The target is an Smr domain-containing protein from Suillus placidus, with residues written without a prefix: MPVAIGSHERPATRAPEVPVAHVVIDPHEDPKSLRLKATQEGDRMGKCFKERNEAKARNEQQRAKELTHRGEAHRVNMMLLDKEASAKIFQENNQDRRNEVDLHGLYVSEARSYFDISVQGARDRKESSLRVIVGKT

The starting antibody Fv, with its heavy (H:) and light (L:) chains each numbered sequentially: VH: QVQLVQSGSELKKPGASVRISCKASGYTFTLYAINWVRQAPGQGLEWMGWILTSAGVTTYAQAFTGRFVFSLDTSVNTAYLQINSLEAGDTAVYYCARENPLLGSALDYWGQGTLVTVSS VL: QSALTQPPSASGSPGQSVTISCTGTSSDVGRYRLVSWYQQHPGSAPKLIIYEVSRRPSGVPDRFSGSKSGNTASLTVSGLQAEDEADYYCSSYLTVFKFVFGGGTKLTVL

Folding the sequences together gives this model.
Amino acid sequence: MPVAIGSHERPATRAPEVPVAHVVIDPHEDPKSLRLKATQEGDRMGKCFKERNEAKARNEQQRAKELTHRGEAHRVNMMLLDKEASAKIFQENNQDRRNEVDLHGLYVSEARSYFDISVQGARDRKESSLRVIVGKT
Amino acid sequence: QVQLVQSGSELKKPGASVRISCKASGYTFTLYAINWVRQAPGQGLEWMGWILTSAGVTTYAQAFTGRFVFSLDTSVNTAYLQINSLEAGDTAVYYCARENPLLGSALDYWGQGTLVTVSS
Amino acid sequence: QSALTQPPSASGSPGQSVTISCTGTSSDVGRYRLVSWYQQHPGSAPKLIIYEVSRRPSGVPDRFSGSKSGNTASLTVSGLQAEDEADYYCSSYLTVFKFVFGGGTKLTVL
């Protein structure tokens, strides 16, 4: 059964920058709230890049550069919020697991990363099997 | 077998810069963030921040938001810590450590440490 | 101390049990099970011995155990051996911006 986590698609990302993050994360915030905030940052990123393209078309190079920097800041915030959310979702789903990993609730790219880590970990421990729980149909 | 191998010790004067390397092997580098941890002589462990190796996104602890720069070269599975405008108080052992998301973001493998000594 | 309080020292005789405390707040140790413990021998890098409060990585003996109650996590070393003499650090993950260590506890085997 393939993993189905299709309610939240993340935009394609470009090569990283070294930015200073400005998003504030409440340690008590639940993963659903973090995902919503990440989606909002992704939407703001998309708006910035759309406006950047319009500025380029009007030959407004300085404004286009400013919009690129703002868009990249939103991308960083989105990635940090999603990393926080995925860490909490995984912790909540796997508190009592033995030889088993539960990946439900993660985005496809996150689930693949956790799966690859889980498989490597099982191989390093020379375990004969690993149960993987994925999305439900 | 998972290994993080750091560059050798450094003796520097105040005002200089230093760059510490942390070369990873035995695992898929881009699956795990690299954290940096400082330990001044005779002192405890101090978390400095991390770099997300899949995207180059960095986070610095508040005390380290300035002269400290994390970077990567993923073509050689290496993370870097650069310290600019060195001060005597930067004398410490600097560790890189792998963050494992399956282990609650615990730091499951550590480099051997790099001693940086800043002396006038 | 920024976030986590440990006693500066602890001691025990071979074969005894020693418990090291790590006290945080309701926002970190009290909220999540994202507490880890690290062992550091002199001149060596730290080594992860407990994660998620009570779980042991492969290769760590079962005489190392962890627990928590309220805002305090505990590391217990049973059947104390000479090689257990080391510094022990707790840590807690709070957010992507904040991972904190305790001040460390020097464990002496008498």

All structures and changes in binding described here are computed, not measured.

## Trial 1

In H:L52R/H:V57G/L:S26M/L:R55G, H:L52 starts against K83 and H:V57 against V76, M79 and L80. L:S26 grazes H28, and L:R55 hydrogen-bonds to the Q95 backbone. The edits are predicted to destabilize the complex greatly, leaving no reliable pose. Glycine may strip away hydrophobic packing, while arginine brings a like charge near K83.

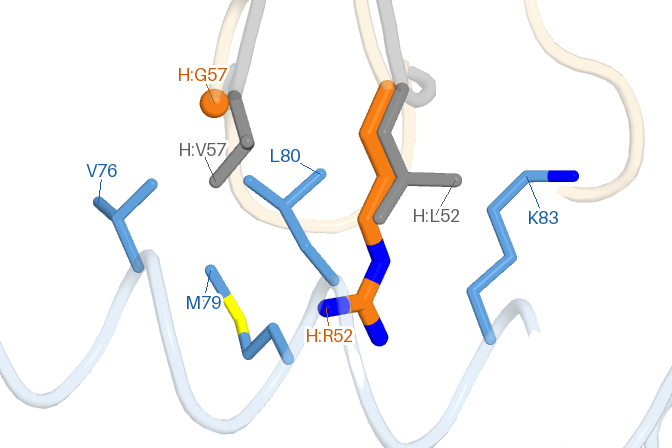
H:V57G and H:L52R near V76, M79, L80 and K83, with old side chains gray, new ones orange and target residues blue. Dashes in these pictures mark polar contacts in a single prediction; the text goes by what most predictions agree on, which may be fewer bonds.

## Trial 2

H:L102W/L:Y93E replaces a CDR-H3 leucine resting on F90, Y114, I117 and S118, and a CDR-L3 tyrosine hydrogen-bonded to E84. A large destabilization is predicted, and the binder's placement becomes uncertain. Tryptophan may be too bulky here, and glutamate may repel E84.

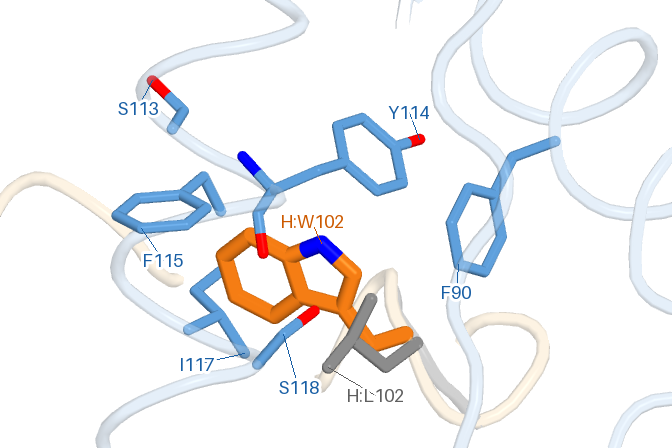
H:L102W laid onto the earlier pose, near F90, Y114, I117 and S118.

## Trial 3

H:V57W/L:T95Y alters the CDR-H2 valine on V76, M79 and L80, and the CDR-L3 threonine on loop residues I25 and P27. This pair is predicted to destabilize the complex severely. No dependable pose emerges, perhaps because aromatic rings crowd sites that suit small branched side chains.

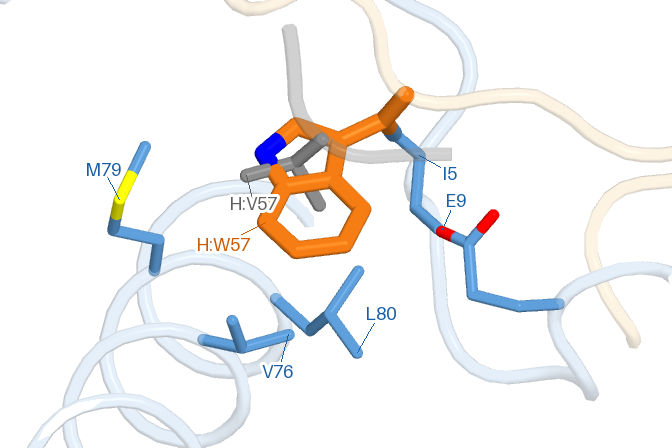
H:V57W near V76, M79 and L80.

## Trial 4

In H:G56N/L:R55W/L:Y93E, the glycine has no steady target contact, L:R55 bonds to the Q95 backbone and L:Y93 to E84. The complex is predicted to be much less stable, with its arrangement unresolved. Losing both hydrogen bonds is one possible cause.

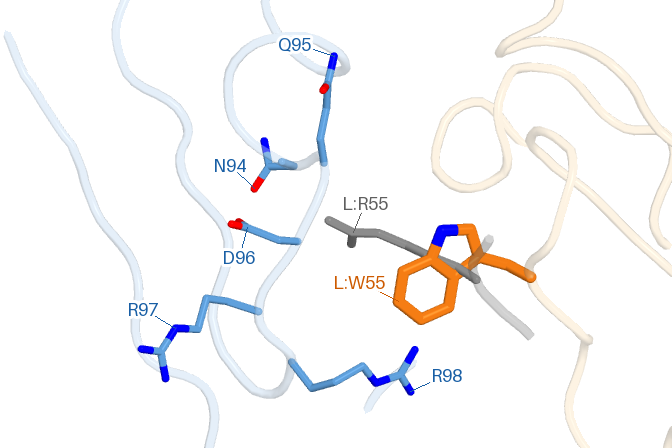
L:R55W near N94, Q95, D96 and R97.

## Trial 5

L:R33H/L:Y93A changes an arginine that brushes Q91 and Q95, along with the tyrosine bonded to E84. Strong destabilization is predicted, without a trustworthy pose. Alanine adds no charge, so removing the tyrosine may be costly in itself, although L:R33H could also be responsible.

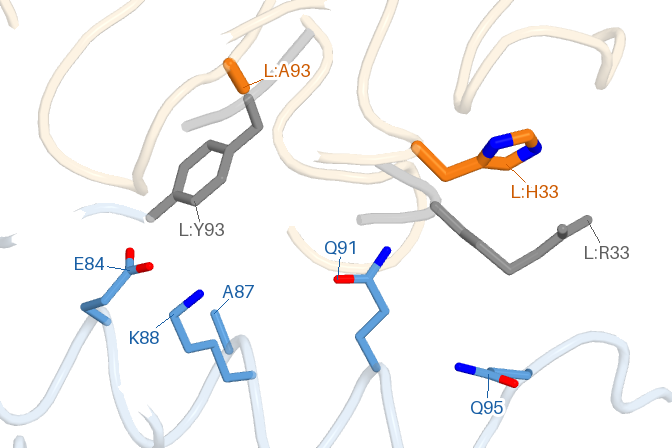
L:Y93A and L:R33H near E84, K88, Q91 and Q95.

## Trial 6

H:T28S/L:Y32F edits a threonine with no steady contact and a CDR-L1 tyrosine that bonds to the P27 backbone and leans on K88. The pair is predicted to stabilize the complex and becomes the working design. Neither new residue holds a steady contact, and L:S27 and L:R31 lose their side-chain bonds to H28. The contacts do not explain the gain.

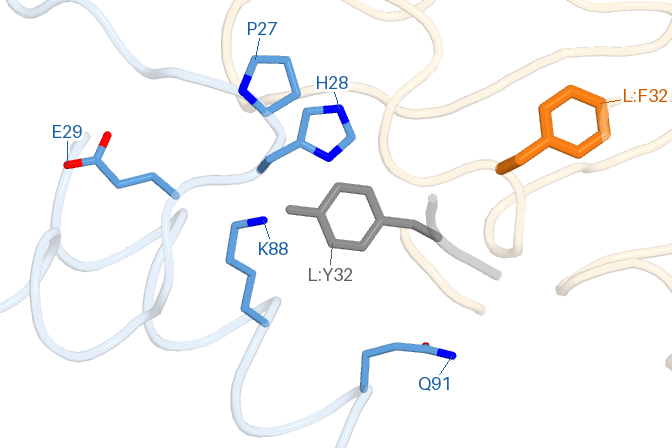
L:Y32F near P27, H28 and K88.

## Trial 7

In L:R33N/L:R55L/L:S58W, L:R33 only skims Q95, L:R55 bonds to its backbone, and L:S58 has no lasting contact. The set is predicted to destabilize the complex sharply, and no pose can be assigned with confidence. Leucine cannot donate arginine's hydrogen bond, which may contribute.

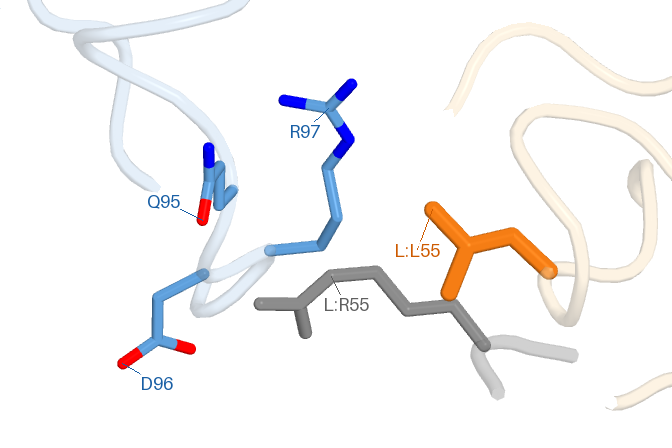
L:R55L near Q95, D96 and R97.

## Trial 8

H:Y32T/H:P101W/L:F97I changes three packing residues: H:Y32 on I117, H:P101 on Y114 and I117, and L:F97 on V23, I25 and L80. Predicted stability is essentially unchanged, so the working design stays. Threonine keeps I117, and tryptophan adds K83 to the proline's partners. Isoleucine loses V23, H:V57 leaves L80, and the L:Y93 bond to E84 disappears. Gains and losses may cancel, and that bond appears dispensable here.

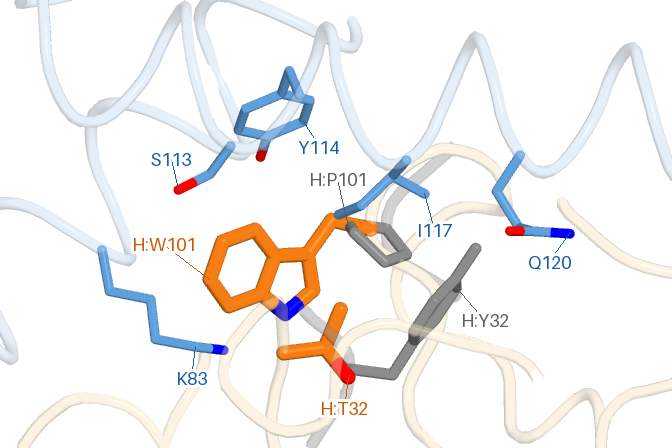
H:P101W and H:Y32T near K83, Y114 and I117.

## Trial 9

H:L102K/L:R33L/L:Y93F/L:F97L includes the leucine that packs between F90, Y114, I117 and S118 and bonds through its backbone to R97. L:R33 grazes Q95, L:Y93 bonds to E84, and L:F97 covers V23, I25 and L80. The prediction is a far less stable complex with no settled pose. Placing lysine's charge in a largely hydrophobic site is a plausible cause among several.

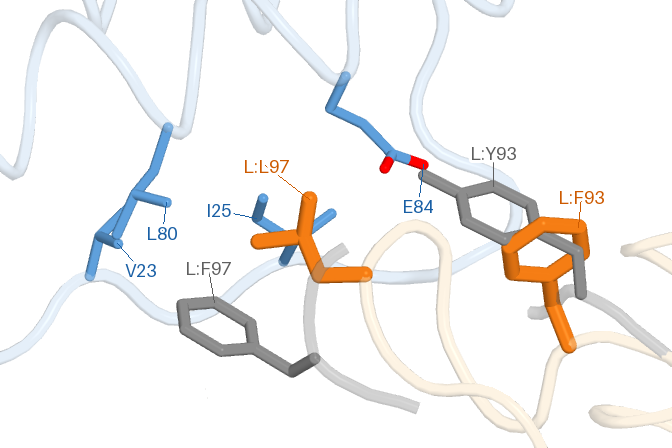
L:F97L and L:Y93F laid onto the earlier pose, near V23, I25, L80 and E84.

## Trial 10

H:W50D/H:L102W replaces the CDR-H2 tryptophan lying on L80 and K83, and the leucine beside F90 and Y114. Together they are predicted to destabilize the complex greatly, leaving the binding geometry undefined. H:L102W is shared with trial 2, which suggests excess bulk there, though neither trial isolates it.

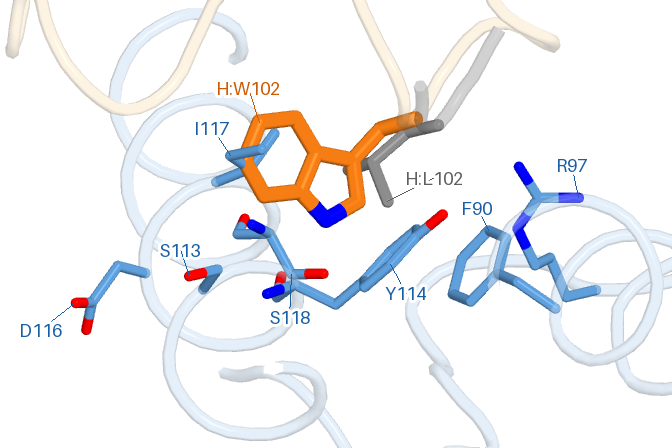
H:L102W laid onto the earlier pose, near F90, R97, Y114 and I117.

## Trial 11

In L:E52W/L:L94W/L:T95V, the CDR-L2 glutamate forms a salt bridge with R97, L:L94 brushes P27 and E84, and L:T95 sits on I25 and P27. These edits are predicted to stabilize the complex, and all three enter the working design. L:W52 now lies across Q91, N94 and Q95, L:W94 meets P27, and L:V95 touches P27 and E84, while L:F97 loses L80. The added buried surface may outweigh the lost salt bridge.

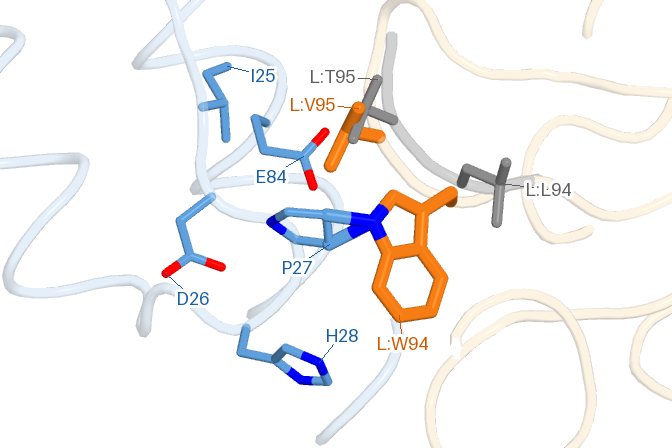
L:T95V and L:L94W near I25, P27 and E84.

## Trial 12

L:W52F/L:R55L/L:V96P alters the tryptophan on Q91, N94 and Q95, and the arginine bonded to the Q95 and R97 backbones. L:V96 packs against K83 and E84 and bonds to E84 through its backbone. A major loss of stability is predicted, with no credible pose. Proline lacks a backbone NH and leucine a side-chain donor, so two polar anchors may be lost together.

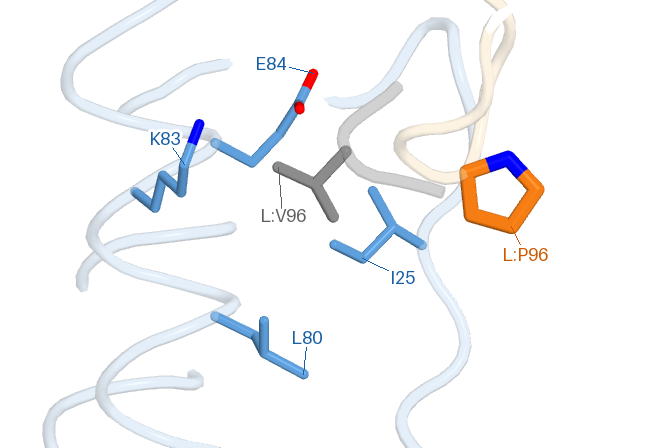
L:V96P laid onto the earlier pose, near L80, K83 and E84.

## Trial 13

H:W50D/H:L102P/L:W94L/L:V95T changes H:W50, on L80 and K83, and H:L102, on F90, Y114, I117 and S118. It also reverts L:W94, on P27, and L:V95, on P27 and E84. The combination is predicted to stabilize the complex and becomes the working design.

H:D50 forms a salt bridge with K83, and H:P102 keeps F90, Y114 and I117. L:L94 makes only glancing contact, L:T95 regains I25, and L:F97 regains L80. Charge pairing and a compact, rigid proline may both help. Since H:W50D is tolerated here, H:L102W looks the likelier problem in trial 10.

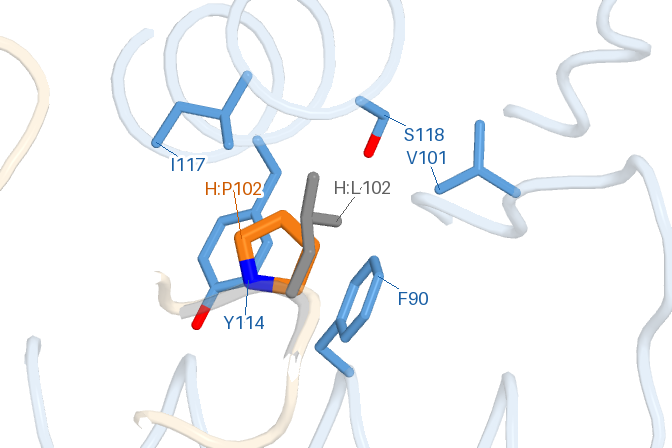
H:L102P near F90, Y114, I117 and S118.

## Trial 14

L:F32Y/L:F97I edits two phenylalanines, L:F32 against E92 and L:F97 against H22, V23, I25 and L80. This is predicted to destabilize the complex and is not kept. The pose shifts, tyrosine bonds to K88 and the P27 backbone, and L:R33 gains Q95, but isoleucine scarcely reaches V23 and I25. Lost hydrophobic packing may be the cause. However, L:F97I was part of a neutral set in trial 8, and the tyrosine undoes an edit from trial 6, so either could contribute.

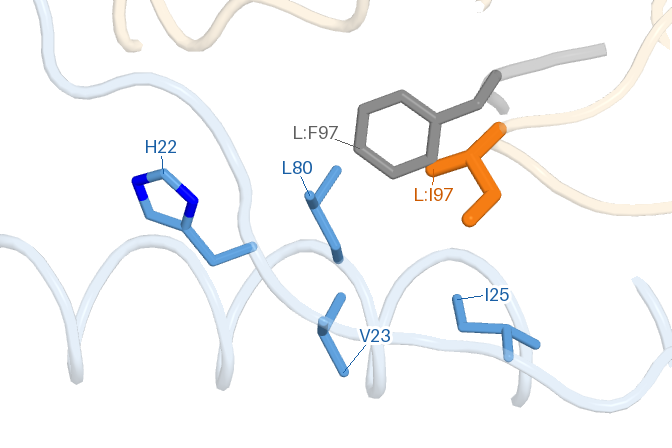
L:F97I near H22, V23, I25 and L80.

## Final design and target preferences

The best design, from trial 13, carries H:T28S/H:W50D/H:L102P/L:Y32F/L:E52W: VH: QVQLVQSGSELKKPGASVRISCKASGYSFTLYAINWVRQAPGQGLEWMGDILTSAGVTTYAQAFTGRFVFSLDTSVNTAYLQINSLEAGDTAVYYCARENPPLGSALDYWGQGTLVTVSS VL: QSALTQPPSASGSPGQSVTISCTGTSSDVGRFRLVSWYQQHPGSAPKLIIYWVSRRPSGVPDRFSGSKSGNTASLTVSGLQAEDEADYYCSSYLTVFKFVFGGGTKLTVL

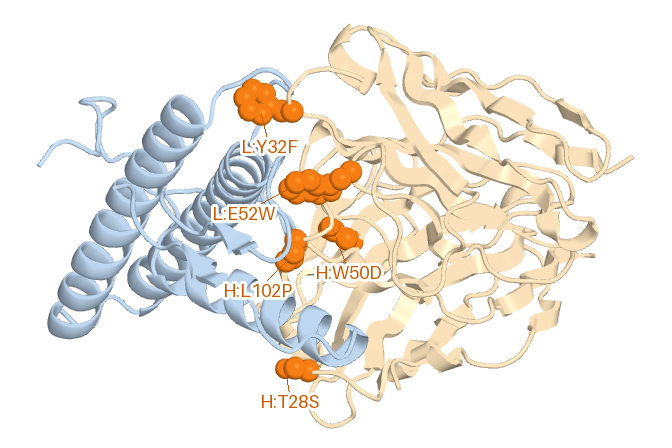
The final complex, with the target pale blue, the binder pale orange and side chains that differ from the start as orange spheres.

This design is predicted to form a far more stable complex than the start, with moderate confidence in the interface. Because edits always came in groups, individual preferences are inferred.

The predictions favor hydrophobic cover on three patches: H:L31, H:Y32, H:P101 and a compact H:P102 over the F90, Y114 and I117 surface; H:A55 and H:V57 on the helix bearing V76, M79 and L80; and L:F97 with a small L:T95 on the loop from H22 to P27. K83 suits acidic partners at H:D50 and H:E99. The stretch from F90 to Q95 suits a broad aromatic at L:W52 and a hydrogen-bond donor at L:R55, while E84 pairs with the L:V96 backbone. Phenylalanine is favored over tyrosine at L:32, for unclear reasons.

The predictions argue against tryptophan or lysine at H:102, glycine or tryptophan at H:57, positive charge beside K83, and proline at L:96. They also favor keeping L:R33, L:R55 and L:Y93, since every set that replaced one is predicted to destabilize the complex greatly.